Substitutions in a minibinder against ribosomal protein eL20A

The target was the eukaryotic large ribosomal subunit protein eL20A.

Target sequence: MALKEYQVVGRKVPTEHEPVPKLFRMRLFAPNESVAKSRYWYFLKMINKVKKATGEIVAINEISEPKPLKAKVFGIWIRYDSRSGTHNMYKEFRDTTRVGAVEAMYADMAARHRARFRSIRILKVVEVEKKEDVRRNYVKQLLNPHLKFPLPHRRTGVVGLAGKKVFAPHRPSTFY

Starting binder sequence: GPDPGPIVIDLQAIFMGLMIAEDDGDYSPEDLAELLREFYGIDDPEEIEEILEILEEYIEEEEDDDQ

Backbone model:
């Protein structure tokens, strides 16, 4: 199925108590606007208790590729949920469009991991202009001891997913 | 100057924070804020503060996944 990229912006419906609610923006890959809206509500409802009945989508726009004939390298950060665990991965794909690179990523994940579309979360898609810049910039940032964002690997357990839903460090001790 | 309008929050950045908390909860809010700036390019300190607040509330409400 051919994907398109959408930017979706939504909010809670304005009320007398909150006349200018904050906006939540997300860029999504979906086959059509209906699926894009459905995915948007899924994510927003998960974290902010905003429901379809009490929220509204303010804008939804398809994002076009600015130079669709120029070959580019795209870096894609993904999180994959398998039965044995959750895996964070970084992959690079050569393509002329962001959407094409994302489609290639899904095909690669299906072939290598038998991963279904719904088990993959896209964290970030970037265009690599210089090979040395991407490898150095993003890997160095993610390997910074202070950030603790793990590199992609395969897991056989769920320790990091099921057993550690805690935002550390200890909040009570930091109130000073 | 013109009114700045309502704050806009990057929903994908919130999910990055959730992912980090699930993988390793041994980092400070300062480390997460720096990740948001460097990885997502979020420069607005008000947006960063809102994201951190949302993550804190979500984690407190979802401390256990009992079904």
């Amino acid at each position: 199925m051919a994907l398109k990229e959408y930017q979706v912006v939504g909010r809670k419906v304005p009320t007398e108590h909150e006349p200018v609610p904050k906006l939540f923006r997300m860029r999504l890959f979906a086959p059509n606007e209906s699926v894009a809206k459905s995915r948007y509500w899924y994510f927003l409802k998960m974290i902010n208790k905003v429901k379809k009945a009490t929220g509204e989508i303010v804008a939804i726009n398809e994002i076009s590729e600015p130079k669709p004939l120029k070959a580019k390298v795209f870096g894609i950060w993904i999180r994959y949920d398998s039965r044995s665990g959750t895996h964070n991965m970084y992959k690079e794909f050569r393509d002329t469009t962001r959407v094409g690179a994302v489609e290639a990523m899904y095909a690669d994940m299906a072939a290598r991991h038998r991963a279904r579309f719904r088990s993959i979360r896209i964290l970030k898609v970037v265009e690599v202009e210089k090979k040395e810049d991407v490898r150095r910039n993003y890997v160095k940032q993610l390997l910074n001891p202070h950030l603790k964002f793990p590199l992609p690997h395969r897991r056989t357990g769920v320790v990091g997913l099921a057993g550690k839903k805690v935002f550390a460090p200890h909040r009570p001790s930091t109130f000073y | 100057g013109p009114d700045p309008g309502p704050i806009v929050i990057d929903l994908q950045a919130i999910f990055m924070g959730l992912m980090i908390a699930e993988d390793d909860g041994d980092y400070s809010p300062e480390d997460l804020a720096e990740l948001l700036r460097e990885f997502y390019g979020i420069d607005d300190p008000e947006e960063i503060e809102e994201i951190l607040e949302i993550l804190e509330e979500y984690i407190e409400e979802e401390e256990d996944d009992d079904q």

Every structure and binding effect described here was computed, and none was measured.

Once L11F, M16V and Y27N were introduced, the first candidate became a weaker predicted binder. L11, in the binder's first helix, had packed against the target's M26, Y40, F43 and L44 and made a backbone hydrogen bond to its R25. Phenylalanine lost that bond and, of those packing partners, kept only M26, while reaching the target's F24 and I47. V16 traded the target's L123 and F149 for R121, and position 27 remained peripheral. The rigid ring may have fitted poorly, although the shorter valine could also have contributed.

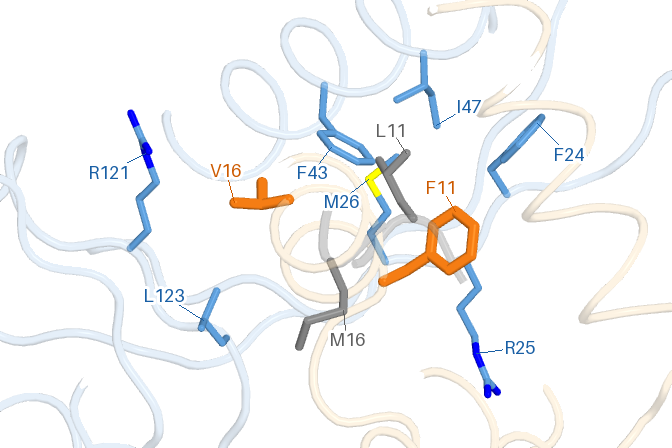
L11F and M16V near the target's F24, M26, F43, R121 and L123, with old side chains in gray, new ones in orange and target residues in blue. These views use one predicted model apiece and draw its polar contacts as dashes; the text counts only contacts that most of the models share.

Here I14A, D23T and G25A kept predicted binding steady. Alanine at binder position 14 still touched the target's I47 but no longer its F24. T23 gave up a salt bridge to the target's R79 and a hydrogen bond to N88, and the binder's E22 also lost its bridge to R79. Position 25 made no lasting contact either way. These polar links may have been dispensable, perhaps because water competes for exposed charges. The starting design remained the parent sequence.

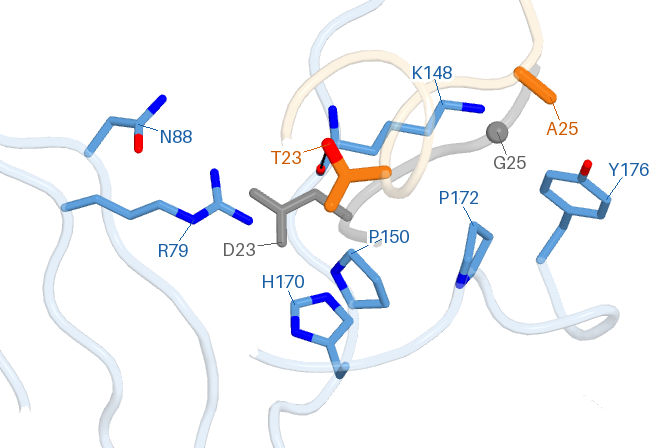
D23T and G25A with the target's R79, N88, K148 and P150.

With I9K, M16I and E38H in place, the next candidate was predicted to fall far behind the parent sequence. No reliable bound arrangement emerged. I9, on the binder's short strand, had packed against the target's K22 and F24 while its backbone paired with L23 and R25. Lysine there would put a positive charge on a hydrophobic contact beside another lysine, which was a plausible cause. However, the binder's M16 and its peripheral E38 changed too.

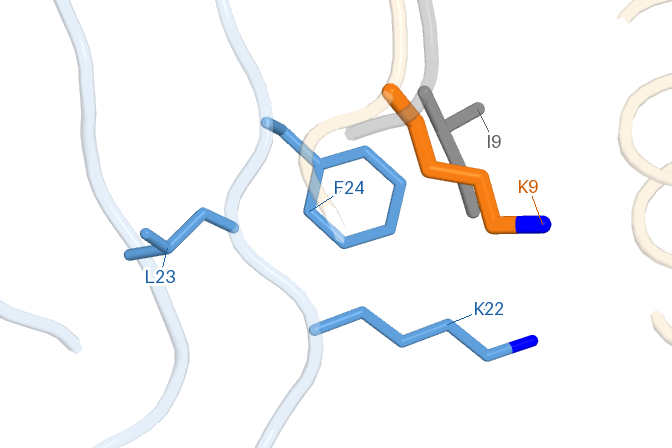
I9K beside the target's K22, L23 and F24.

The substitutions L11M, D24F and G25P in the binder strengthened predicted binding to the target. M11 kept the backbone bond and every packing partner of leucine, and added packing against the target's F24, R25 and I47. A long, flexible side chain seemed well suited to this hydrophobic pocket. In the loop after the first helix, the binder's new F24 lay against the target's P145, where aspartate had touched K148. P25 made no steady contact but may have stiffened the loop. The credit could not be divided, and all three substitutions entered the parent sequence.

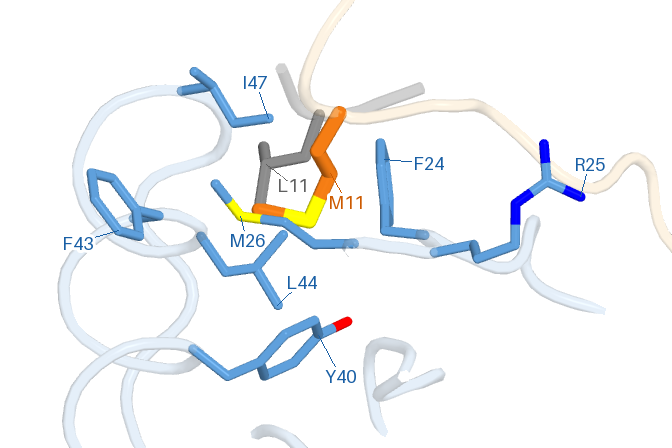
L11M among the target's F24, R25, M26, Y40, F43, L44 and I47.

Once F24W, P29E and L55A were made, the binder's predicted grip loosened. Its W24 rested on the target's L147 instead of P145. Positions 29 and 55, in the second and third helices, had no steady target contact before or after. Removing a proline near the start of one helix and a leucine within another might have unsettled the binder's own fold, but the contacts gave no clear answer.

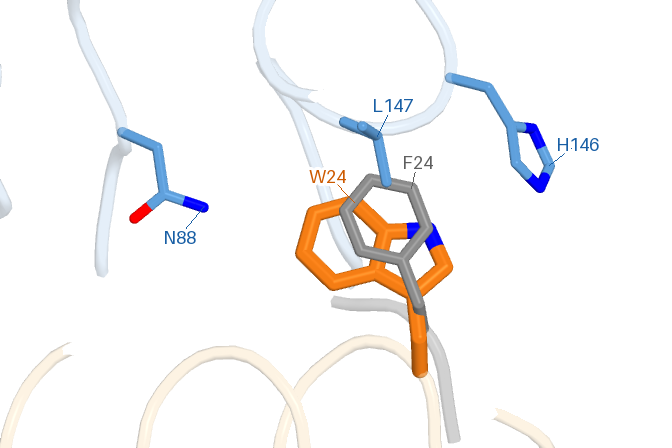
F24W near the target's N88, H146 and L147, with the old binder laid onto the new pose.

Here I9Y, E56Q and Q67D lowered predicted binding sharply. The binder's Y9 kept the packing and backbone bonds of isoleucine, and the other two positions stayed clear of the target. Yet the binder shifted, its I7 losing a backbone bond to the target's L23 and its P6 leaving V20. I would infer that the bulkier tyrosine disturbed the neighboring strand pairing, although it was not tested alone.

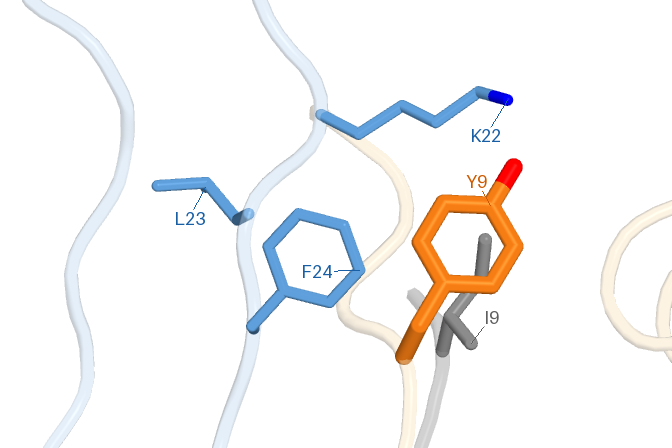
I9Y beside the target's K22, L23 and F24, with the old binder laid onto the new pose.

When F24W returned with L52I and D66L, the candidate matched the parent sequence in predicted binding. This time the binder's W24 packed against the target's L142 and L143, while positions 52 and 66 made no steady contact. Tryptophan could apparently be accommodated in this loop, which pointed toward P29E or L55A as the source of the earlier decline.

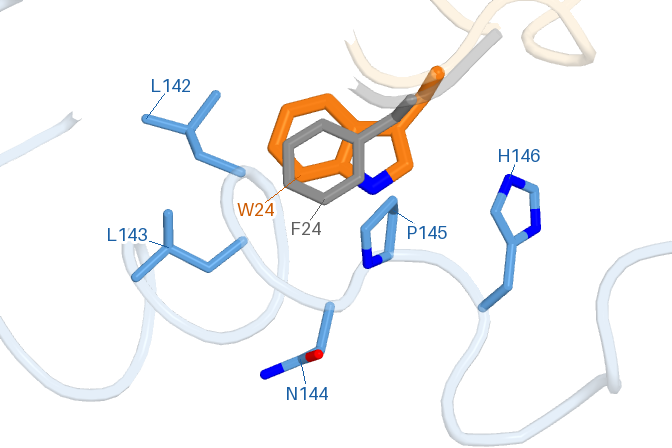
F24W with the target's L142, L143 and P145.

The pair I20V and E63A left predicted binding as it was. Neither position, in the binder's first and third helices respectively, held a steady target contact before or after. Trimming these side chains therefore seemed to remove little that the interface needed.

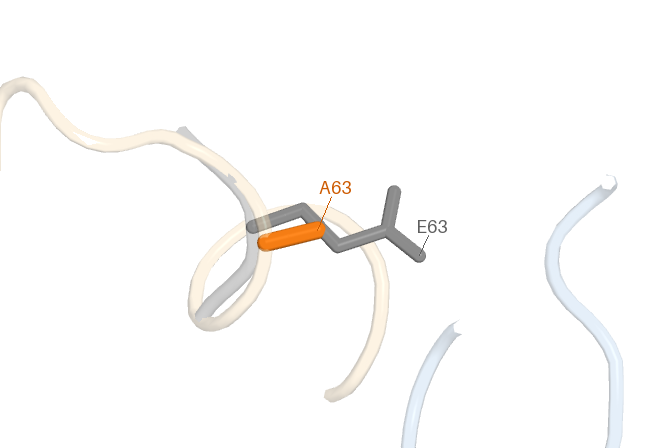
E63A, with the old binder laid onto the new pose and no target residue close enough to be drawn.

Once M11Q, I20T and Y27A went in, the candidate was expected to bind more weakly. The binder's Q11 kept the backbone bond to the target's R25, packed on M26 and L44, and gained a hydrogen bond to N48, but left the target's F24, Y40, F43 and I47. T20 made no steady contact, and A27 lost tyrosine's faint touch on the target's Q141 and K148. The loss could have come from the pocket or from the two accompanying substitutions.

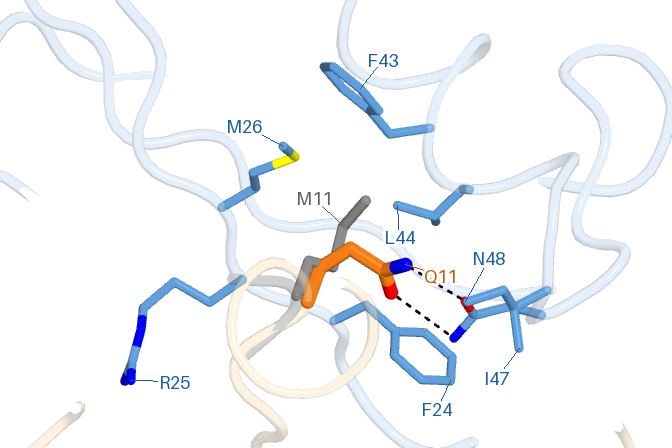
M11Q among the target's M26, F43, L44, I47 and N48.

Here M11F and L35D reduced predicted binding by a wide margin. The binder's F11 retained the backbone bond but lost packing against the target's F24, R25 and Y40, and its nearby F15 slipped off the target's M26 and I47. L35, in the second helix, had only grazed the target's Q141 and L142, and aspartate made no steady contact. Phenylalanine at position 11 had now appeared in two weaker candidates, suggesting an awkward fit, though a charge replacing a helical leucine may also have harmed the fold.

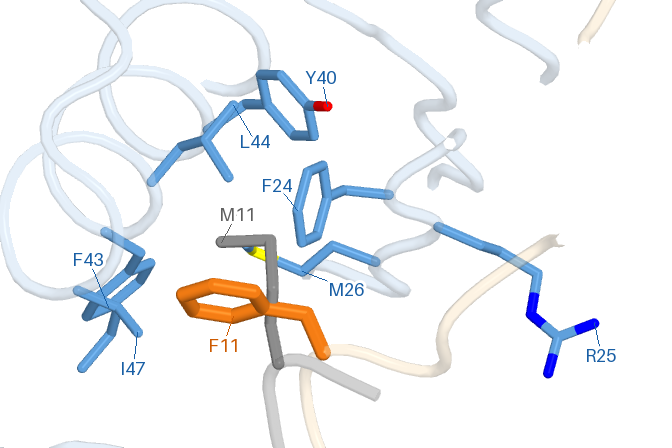
M11F among the target's F24, M26, Y40, F43, L44 and I47.

With M11Q and E62T, the candidate drew level with the parent sequence in the predictions. The binder's Q11 again exchanged part of methionine's packing for a hydrogen bond to the target's N48, and position 62 stayed out of contact. Glutamine, also flexible and unbranched near the backbone, may have recovered through that bond what it lost in packing. This made I20T or Y27A the likelier cause of the earlier loss with glutamine.

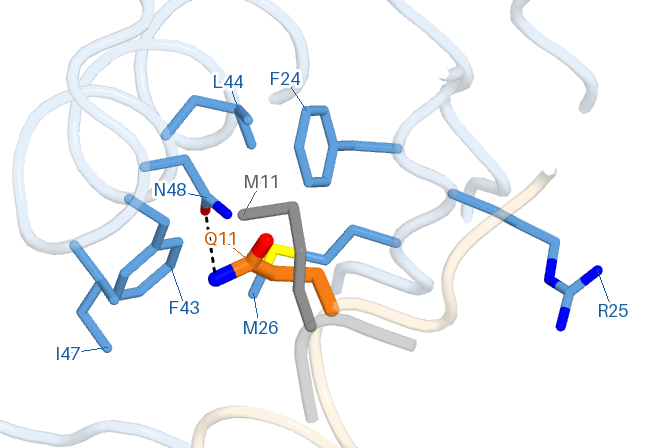
M11Q with the target's R25, M26, L44 and N48.

Placing P6V and D31F in the binder weakened its predicted binding. P6, just ahead of the strand, had packed against the target's V20 and L23, whereas valine reached only L23. F31, in the second helix, gained a contact with the target's L142 that aspartate had lacked. That addition did not yield a net gain, perhaps because proline had helped to hold the approach to the strand in shape.

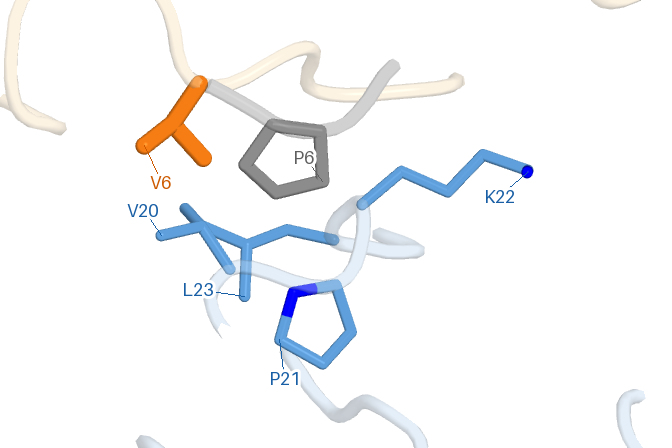
P6V beside the target's V20, P21, K22 and L23.

Once I7E, E47A and E61G were introduced, the binder became weaker in the predictions. Its I7 had made a backbone hydrogen bond to the target's L23, which glutamate only brushed, and its I9 came away from the target's K22. In the third helix, G61 lost a salt bridge to the target's K49, while position 47 had no contact to lose. Frayed strand pairing, the missing bridge or a helix loosened by glycine could each have contributed.

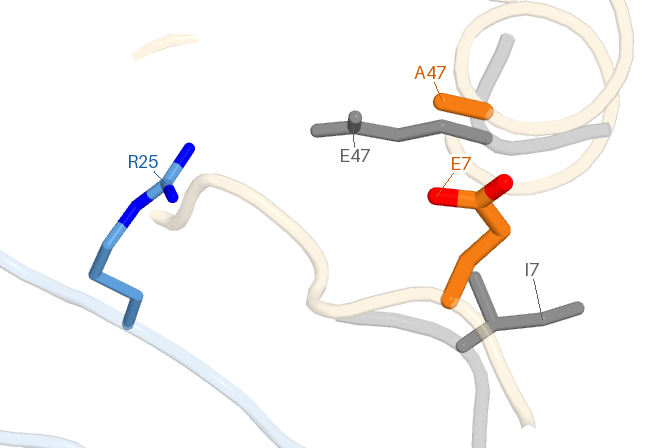
I7E and E47A with the target's R25.

Here V8L, F24I and L52M held predicted binding steady. On the strand, the binder's L8 packed against the target's L23 and R25 just as valine had. Its I24 left the target's P145 and only skimmed L142, and position 52 stayed out of contact. An aromatic ring at position 24 thus did not appear essential.

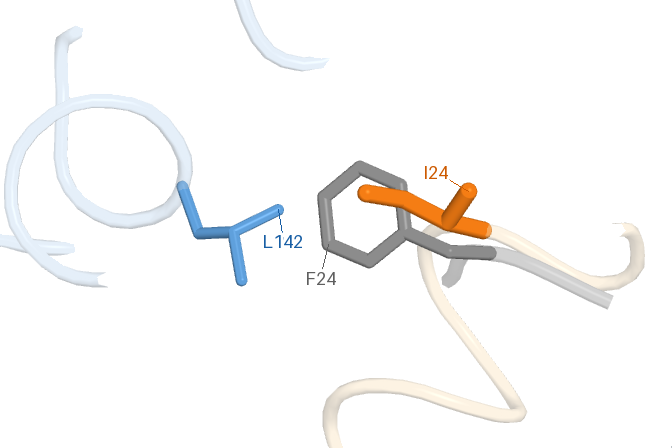
F24I near the target's L142, with the old binder laid onto the new pose.

When D31N, E56Q and E62D were combined, the candidate was predicted to bind about as well as the parent sequence. None of these helical positions contacted the target steadily, and the binder's F39 merely moved from the target's Y138 to V139. Since E56Q was tolerated here, I9Y looked more likely to explain the large drop when those two appeared together.

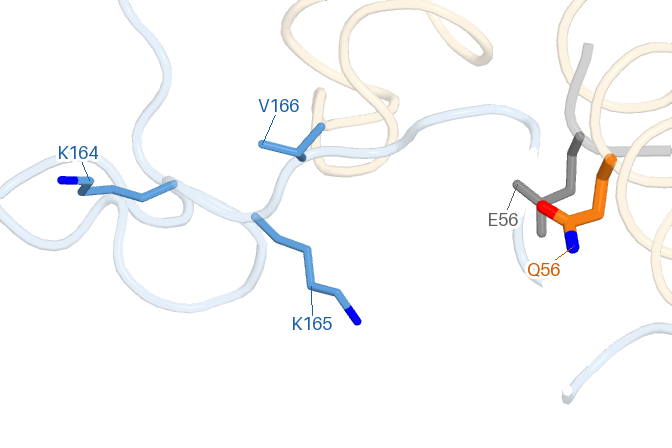
E56Q with the target's K164, K165 and V166.

The substitutions Q12N and E62Q in the binder strengthened predicted binding. Q12, in the first helix, had packed on the target's M26 and hydrogen-bonded to the backbone of I122. The shorter asparagine bonded to the backbone of the target's R27 instead. Q62 made no steady contact, but as the binder shifted, its I54 and E57 engaged the target's K49, while its M11 left I47. Other substitutions at position 62 had accompanied unchanged binding, so N12 seemed the likelier contributor. Even so, Q12 had reached R27 in several weaker candidates, so that bond alone did not explain the gain. Both substitutions joined the parent sequence.

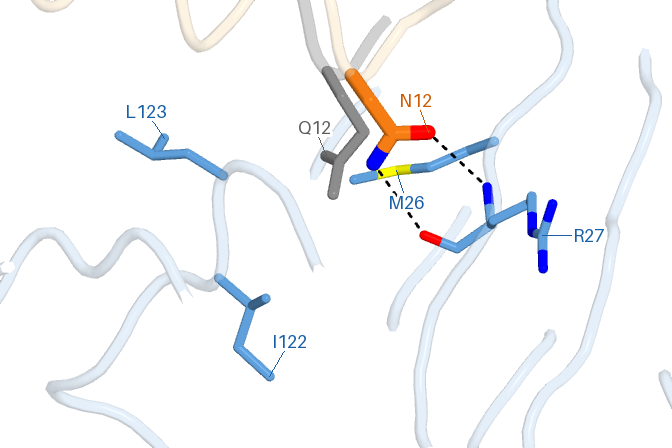
Q12N among the target's M26, R27, I122 and L123.

Once E22D, L35F and E53R were added, the binder was predicted to be neither tighter nor weaker. Its D22 preserved the salt bridge to the target's R79, although its D23 lost one. F35 kept leucine's contact with the target's Y138 and added L142. R53 brought a positive charge close to the target's K22, where glutamate had made no steady contact. Extra packing and repulsion may have canceled, and the parent sequence was retained.

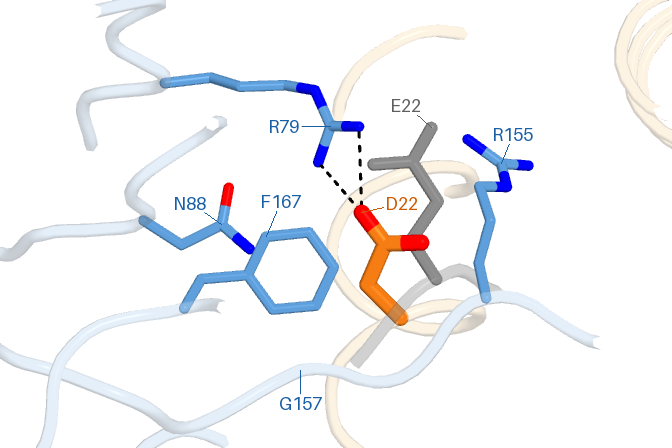
E22D near the target's R79 and N88, with the old binder laid onto the new pose.

The best design overall carried L11M, Q12N, D24F, G25P and E62Q. It was predicted to bind far better than the starting design, with a confidently modelled interface.

Final binder sequence: GPDPGPIVIDMNAIFMGLMIAEDFPDYSPEDLAELLREFYGIDDPEEIEEILEILEEYIEEQEDDDQ

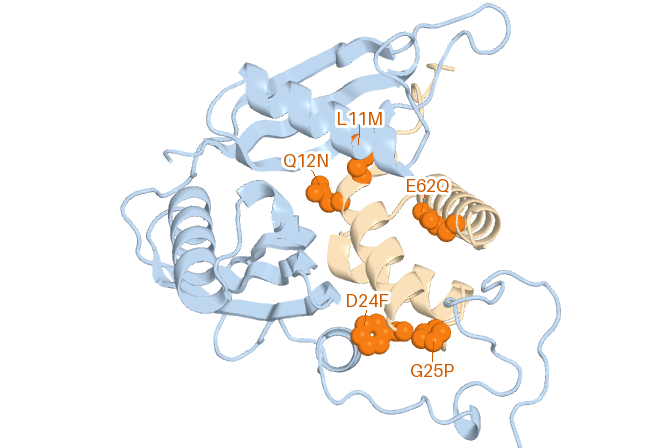
The whole final complex, with the target in pale blue, the binder in pale orange and side chains that differ from the start as orange spheres.

Taken together, the predictions favored a binder whose residues 7 to 11 paired with the backbone of the target's L23 and R25, with proline at position 6 and hydrophobic residues of moderate size at 7, 8 and 9. They favored a flexible side chain at 11, methionine or possibly glutamine, in the pocket around the target's M26, F43 and L44, and a short amide at 12. The binder's F15, M16, M19 and F39 supplied further packing, and its position 24 accepted several large hydrophobic residues. Acidic side chains complemented the target's K22, R25, K49 and R79, although the bridges to R79 seemed expendable. With the caution that no substitution was tested alone, the predictions argued against charge at binder positions 7 and 9, aromatic rings at 9 and 11, and aspartate at 35.